Side-chain choices for a nanobody against Bacillus subtilis NarJ

This site on NarJ, a probable nitrate reductase molybdenum cofactor assembly chaperone from Bacillus subtilis, mixes acidic and hydrophobic side chains on helices beside an exposed loop. A binder must cover the nonpolar surface without stranding the carboxylates and backbone groups that lose their water. All structures and binding effects here come from computation, not experiment.

Target sequence: MNTTDRQITFSALSCLLSYPDEEWRAELPDWKALIQEIGNRQIREKLLHFFETSASYSPEALIEHYVYTFDFGKKTNMYVTYFNSGEQRERGIELLHLKNTYEQSGFLPTEKELPDYLPLMLEFAAAAEIEAARSVFEKYLSNVRELASRLEKNDSIYAELLHVLLAALENIGVRESVEGAVQA

Starting nanobody: EVQLVESGGGLVQPGRSLTLSCAASGSTVSAYIMGWYRQAPGKQRELVAAIFRGLIYYADSVKGRFTISRDNAKNSIYLQMNSLRPEDTALYYCARYDPRFDEYAYWGQGTQVTVSS

Predicted starting complex, target first:
């Protein structure tokens, strides 16, 4: 996967997985135009299909689906380390590690989101050098797989986006870490 | 057509502050990596700060003094420059990264910042 495909794919995934408010909707024409430039046909076609699927929802219905899926859904949480260990102190260590990873590449998260928020991790993977992009996900690949599996079981439209994410991670050479195993 | 218009430059004394603004038209700033560059006389253009959605970058020379921000409603980015030094004197450019070309492809005309006693 070349740099152009990586940056467009990961940034589009970040946008499409974000809360579907009016700003989100205003950005869609730019994202659709950028996605057309992805060289990988399968990734491009799956991302464009999500636009068709989401367009079948009213704005209110799409927001309700998002909230039901990610705010009230069991084990379908956008905070990648949330379900790892049962202890808050262990999660605090994971969050600090992610923050340090961003900072080592010269990036500072804004104050709005925790470091393990999936759209933020995707923004980093789009903007950083490829080695840093691999390192932010390699510990959490099994968490991403579990999220994809649960979204698919719940028949969520967002399952397709997680499958694109998994394909993109494989294409940049992310390998599963034993230490990053997802808790069921 | 994508257009970027900088404003807010001027002459200021060392230790003072300025805010630069960049208004964009023809695309949304939130979808792209947006950056502030500067070019001092006789030097190469250098990246000062960049913003991409929830992530920010600063050059080491400005960390702790400069703050980049974005206002999506105004389709604009800003550079708050505090504790200005004579070496911050430069022409400051707003730029938009274009992943299709793997480069900053859209540039403003620049706004002059002069730090002098």
């Amino acid at each position: 996967m070349n740099t152009t495909d990586r940056q467009i794919t990961f940034s589009a995934l970040s946008c499409l997985l974000s809360y579907p408010d009016e700003e989100w909707r205003a950005e869609l024409p730019d994202w659709k135009a950028l996605i057309q430039e992805i060289g990988n046909r399968q990734i491009r076609e799956k991302l464009l299909h999500f636009f068709e699927t989401s367009a079948s929802y009213s704005p209110e219905a799409l927001i309700e689906h998002y909230v039901y899926t990610f705010d009230f859904g069991k084990k379908t949480n956008m905070y990648v380390t949330y379900f790892n260990s049962g202890e808050q102190r262990e999660r605090g260590i994971e969050l600090l590690h992610l923050k340090n990873t961003y900072e080592q590449s010269g990036f500072l998260p804004t104050e709005k989101e925790l470091p393990d928020y999936l759209p933020l991790m995707l923004e980093f993977a789009a903007a950083a050098e490829i080695e840093a992009a691999r390192s932010v996900f390699e510990k959490y690949l099994s968490n991403v797989r579990e999220l994809a599996s649960r979204l698919e079981k719940n028949d969520s439209i967002y399952a397709e986006l997680l499958h694109v994410l998994l394909a993109a991670l494989e294409n940049i050479g992310v390998r599963e870490s034993v230490e990053g195993a997802v808790q069921a | 057509e994508v257009q970027l218009v900088e404003s807010g430059g001027g002459l200021v004394q060392p230790g003072r502050s300025l805010t630069l603004s960049c208004a964009a038209s023809g695309s949304t700033v939130s979808a792209y990596i947006m950056g502030w560059y500067r070019q001092a006389p006789g030097k190469q253009r250098e990246l000062v700060a960049a913003i991409f959605r929830g992530l920010i970058y600063y050059a080491d020379s400005v960390k702790g003094r400069f703050t980049i921000s974005r206002d999506n409603a105004k389709n604009s980015i800003y550079l708050q420059m505090n504790s200005l030094r004579p070496e911050d004197t430069a022409l400051y450019y707003c730029a938009r990264y274009d992943p299709r070309f793997d480069e900053y492809a859209y540039w403003g005309q620049g706004t002059q910042v002069t730090v002098s006693s």

Numbering runs sequentially along each chain, not by an antibody scheme.

The first round puts histidine in place of Gly54 and valine in place of Ile56, both in CDR2. The predicted verdict is a gain. His54 keeps glycine's backbone hydrogen bonds to target Thr110 and Glu123, adds a side-chain bond to Glu123, and rests against that residue, Glu113 and Leu120. Val56 keeps the backbone bond to target Leu108 and shifts its packing there from Thr110. Either could be responsible, and both enter the working design.

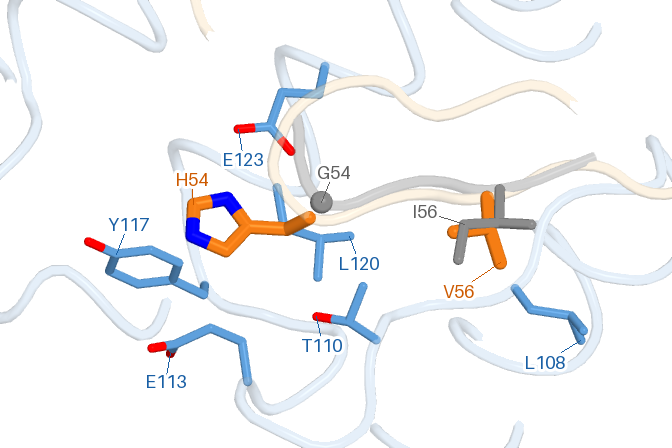
Histidine in place of Gly54 and valine in place of Ile56 near target Leu108, Thr110 and Glu123, with old side chains gray, new ones orange and target residues blue. The close-ups each come from a single predicted structure, whose polar contacts are dashed; the discussion ignores those that don't recur across predictions.

Against the working design, glutamine in place of His54 with isoleucine in place of Leu55 is predicted to make a poorer binder. Gln54 still meets target Glu113 but gives up the packing on Leu120 and Glu123 and the side-chain bond to Glu123. Ile55, like leucine, touches target Phe107, Leu120, Glu123 and Phe124. The missing ring is a plausible cause, though isoleucine's branching may also matter.

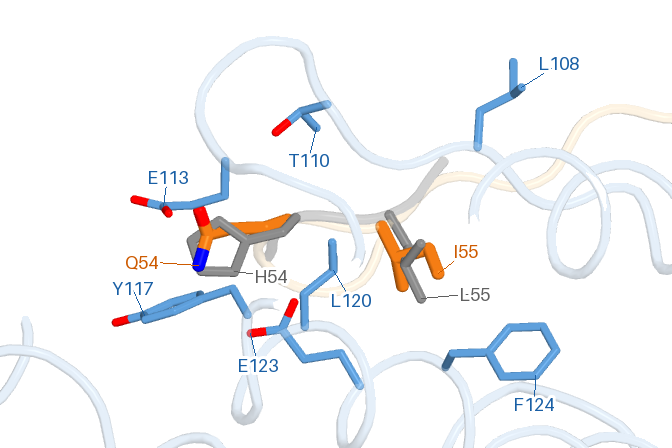
Glutamine in place of His54 and isoleucine in place of Leu55, near target Leu120, Glu123 and Phe124.

The variant with serine in place of His54 and glutamate in place of Asp102, in CDR3, ranks above the working design for predicted binding. Ser54 hydrogen-bonds to target Thr110 and Glu123 but lacks the ring's packing. Position 102 trades a hydrogen bond to target Gln7 for contact with Thr3, perhaps through glutamate's longer reach. Both substitutions carry forward.

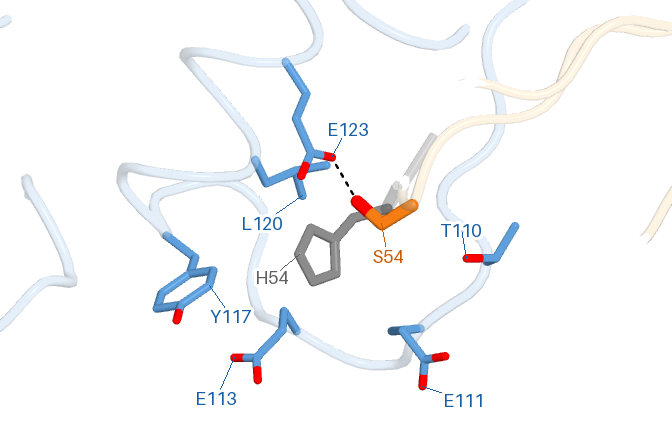
Serine in place of His54, near target Thr110, Glu113 and Glu123.

With serine in place of Ala31 in CDR1 and phenylalanine in place of Tyr97 in CDR3, predicted binding goes down sharply. Ser31 lies against target Trp31 as alanine does. Phe97 still touches target Gln7 but has no hydroxyl to bond with it. The binder also loses Arg53's salt bridge to target Glu123 and the hydrogen bonds from Tyr32 to target Asp30 and from Pro99 to target Thr4, so the damage appears to spread.

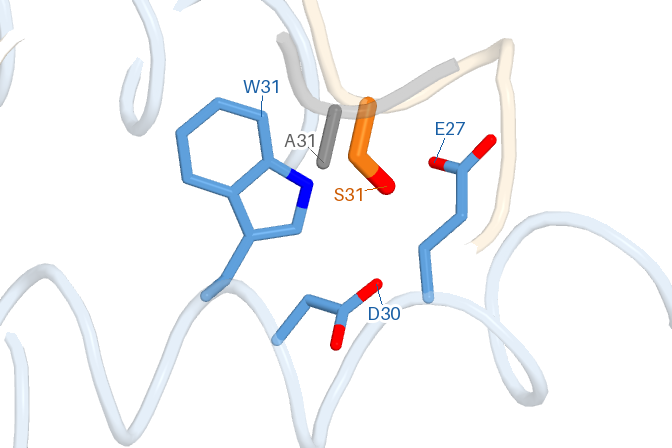
Serine in place of Ala31, near target Glu27, Asp30 and Trp31.

The next round tries lysine in place of Tyr58 in CDR2 and leucine in place of Pro99 in CDR3. The computed verdict is a large loss. Tyr58 leans on target Leu108, which lysine only grazes. Leu99 contacts target Gln7 and Ile8 but lacks proline's contact with Leu34 and backbone bond to Thr4, and binder Tyr97 comes away from Gln7. Proline's rigidity may hold CDR3 in shape, but the paired substitutions share the suspicion.

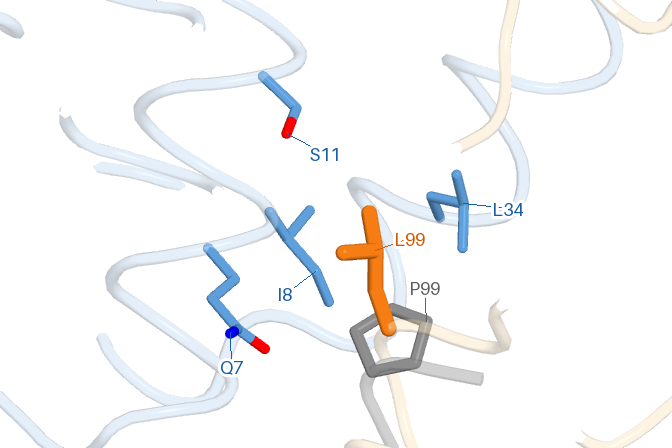
Leucine in place of Pro99, near target Gln7, Ile8 and Leu34.

Histidine in place of Ser54, alone, is predicted to leave the working design a slightly better binder. The hydrogen bonds to target Thr110 and Glu123 persist, and the ring again covers Glu113, Leu120 and Glu123, while binder Leu55 loses touch with target Pro109. The added packing probably explains the small edge, and His54 is kept. Since serine is the weaker option, the third round's gain points to Glu102.

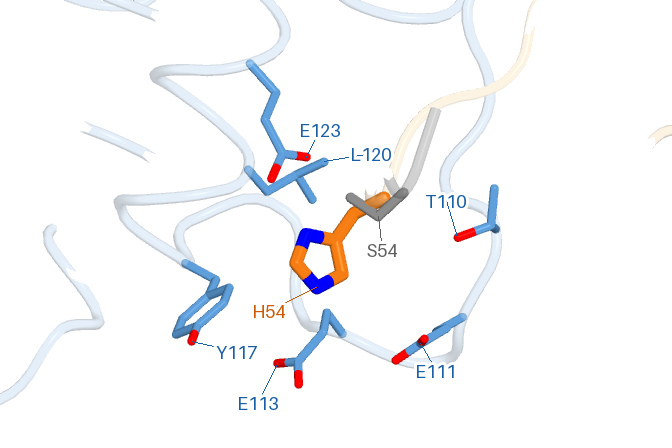
Histidine in place of Ser54, near target Glu113, Leu120 and Glu123.

Compared with this working design, the variant with serine in place of His54 and aspartate in place of Glu102 ranks far lower for predicted binding. The ring's packing goes, and Asp102 touches target Thr3 without the hydrogen bond that Glu102 now makes to Thr4. Binder Tyr97 and Tyr32 lose their bonds to target Gln7 and Asp30, respectively. Serine alone costs little, so the shorter acid likely accounts for most of the drop.

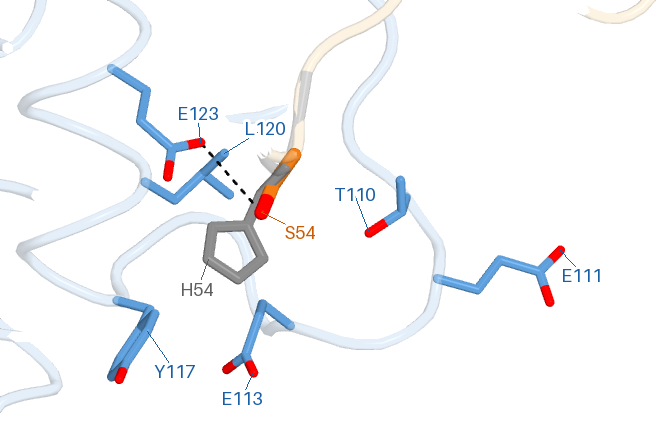
Serine in place of His54, near target Thr110, Leu120 and Glu123.

With serine in place of Glu102, modelled binding goes down. Serine still hydrogen-bonds to target Thr4 but no longer lies against Thr3. Aspartate and serine each preserve only part of glutamate's role, which suggests that this position needs both length and a polar tip. Glu102 stays.

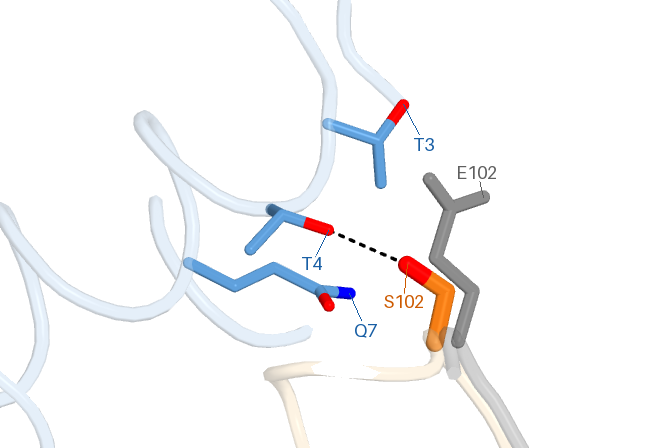
Serine in place of Glu102, near target Thr3, Thr4 and Gln7.

Next comes tyrosine in place of Thr28, in CDR1. The predicted verdict is neutral. Tyrosine keeps the backbone bond to target Asp30 and exchanges threonine's side-chain bond to it for packing against Ala26 and Glu27. Gains and losses here and elsewhere seem to cancel, and the working design retains Thr28.

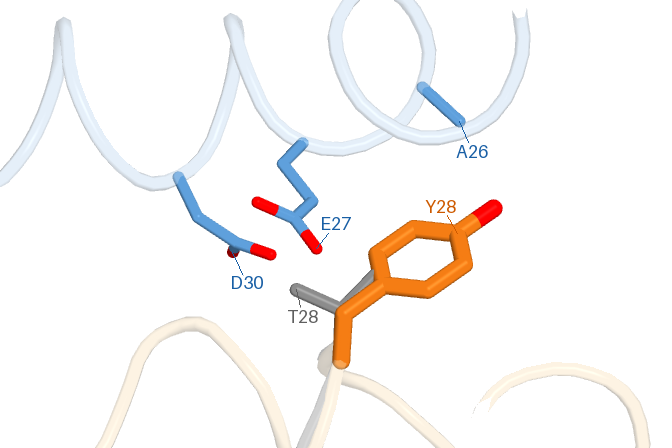
Tyrosine in place of Thr28, near target Ala26, Glu27 and Asp30.

Against the working design, leucine in place of Ala31 with serine in place of His54 is predicted to leave binding about unchanged. Alanine touches only target Trp31, whereas leucine also reaches Glu27 and Asp30. Ser54 again gives up the ring's packing, so a benefit at one position may be offsetting a cost at the other. The pair is not adopted.

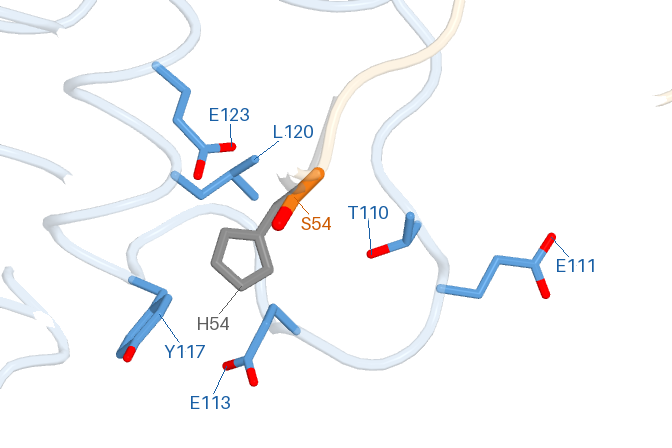
Serine in place of His54, beside target Glu113, Tyr117 and Leu120.

The variant with serine in place of both Ala31 and His54 ranks below the working design for computed binding. Ser31 reaches only target Trp31, bringing a hydroxyl to an aromatic surface. Ser54 finds a hydrogen bond to target Glu113 but loses the ring's packing and the side-chain bond to Glu123. The fourth round's variant differs from this one only by Phe97 and suffers a larger loss, which suggests that Tyr97's hydroxyl matters.

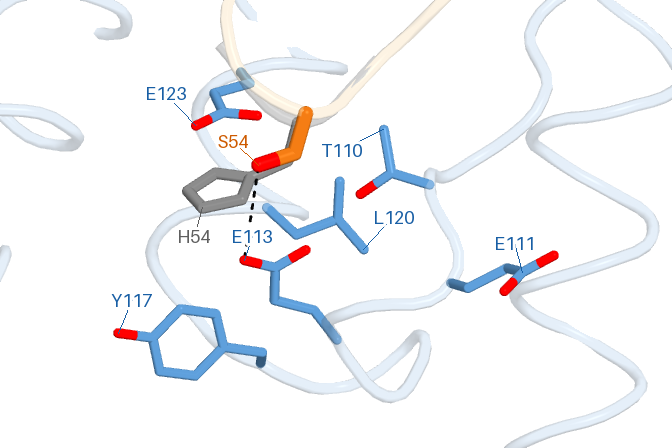
Serine in place of His54, beside target Thr110, Glu113 and Glu123.

With serine in place of His54 and glycine in place of Arg100, in CDR3, predicted binding falls steeply. Arginine lies along target Glu37, which glycine scarcely reaches, and binder Asp98 ends up near that like charge. Binder Tyr57 also leaves target Gly106 and Phe107. Losing the histidine ring costs little by itself, so glycine is the likely cause, perhaps through charge repulsion and a looser loop.

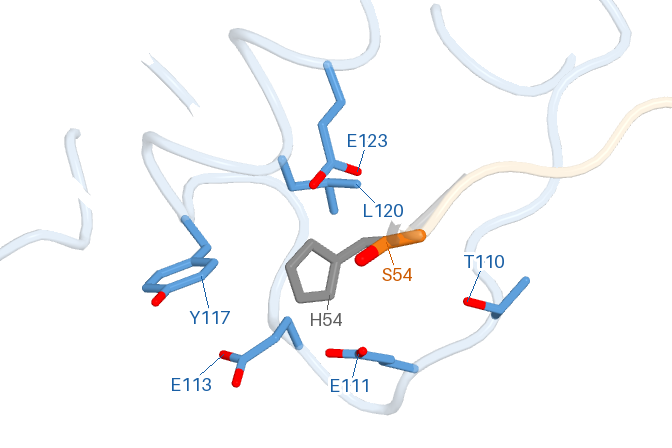
Serine in place of His54, beside target Thr110, Glu111 and Glu123.

Another round tests leucine in place of Ala31 by itself. The computed verdict is a gain. Leucine extends alanine's contact with target Trp31 to Glu27 and Asp30. The added coverage apparently outweighs the loss of binder Thr28's backbone bond to Asp30 and binder Tyr32's contacts with the same residue. Leu31 joins the working design.

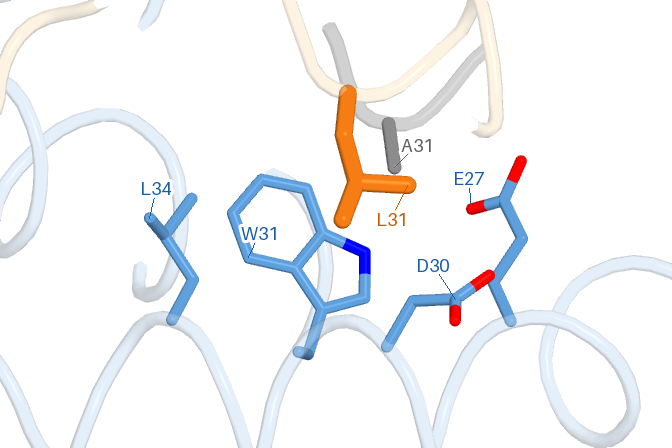
Leucine in place of Ala31, near target Glu27, Asp30 and Trp31.

Glycine in place of Leu55 with phenylalanine in place of Val56 is predicted to leave the working design a far poorer binder. Leucine nestles among target Phe107, Leu120, Glu123 and Phe124, while glycine makes only glancing contacts. Phe56 keeps the backbone bond to target Leu108 and the packing against Thr110, but its side chain leaves Leu108. The vacated hydrophobic patch is the likeliest explanation, although neither substitution is tested alone.

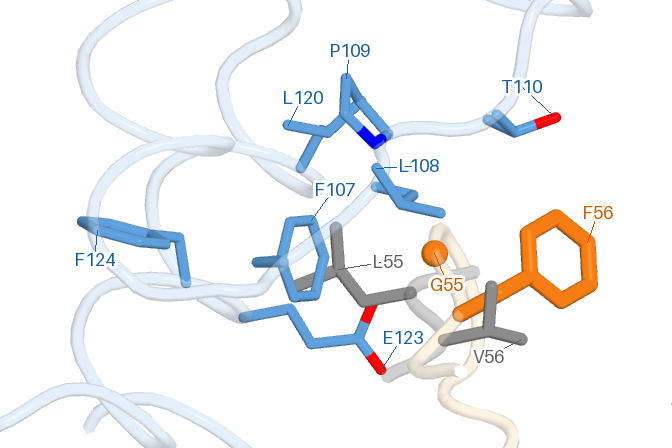
Glycine in place of Leu55 and phenylalanine in place of Val56, near target Phe107, Leu108, Leu120 and Phe124.

The best design of the series differs from the start by Leu31, His54, Val56 and Glu102. It ranks far above the start for predicted binding, and its interface is modelled with confidence.

Final sequence: EVQLVESGGGLVQPGRSLTLSCAASGSTVSLYIMGWYRQAPGKQRELVAAIFRHLVYYADSVKGRFTISRDNAKNSIYLQMNSLRPEDTALYYCARYDPRFEEYAYWGQGTQVTVSS

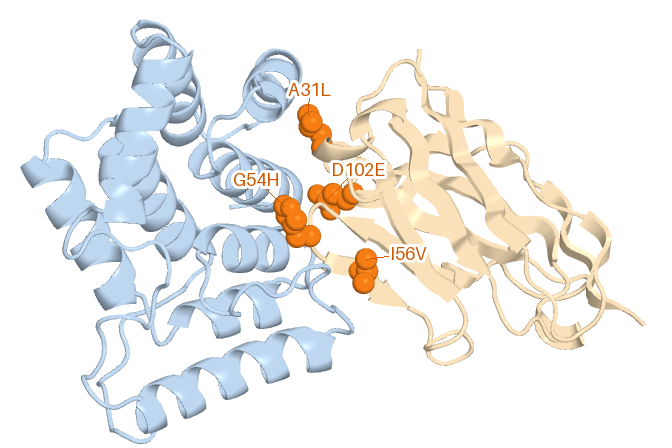
The whole final complex, with the target pale blue, the binder pale orange and the side chains that differ from the start as orange spheres.

The predictions favor a CDR2 whose backbone pairs with the target loop at Leu108 and Thr110, with leucine at 55 against target Phe107, Leu120 and Phe124. At 54, histidine both packs and hydrogen-bonds at target Glu123 and is slightly preferred to serine. Valine fits at 56, though its own contribution is unresolved. In CDR1, position 31 does best with a larger aliphatic side chain over target Trp31, while 28 accepts threonine or tyrosine.

In CDR3, the predictions favor glutamate at 102 for target Thr3 and Thr4, tyrosine at 97 for Gln7, arginine at 100 beside Glu37 and, less certainly, proline at 99 against Ile8. They argue against shortening the side chain at 102, removing the hydroxyl at 97, or replacing Tyr58 and Pro99 together with lysine and leucine. Glycine at 55 or 100 also looks best avoided, since variants carrying either show a large loss of predicted binding.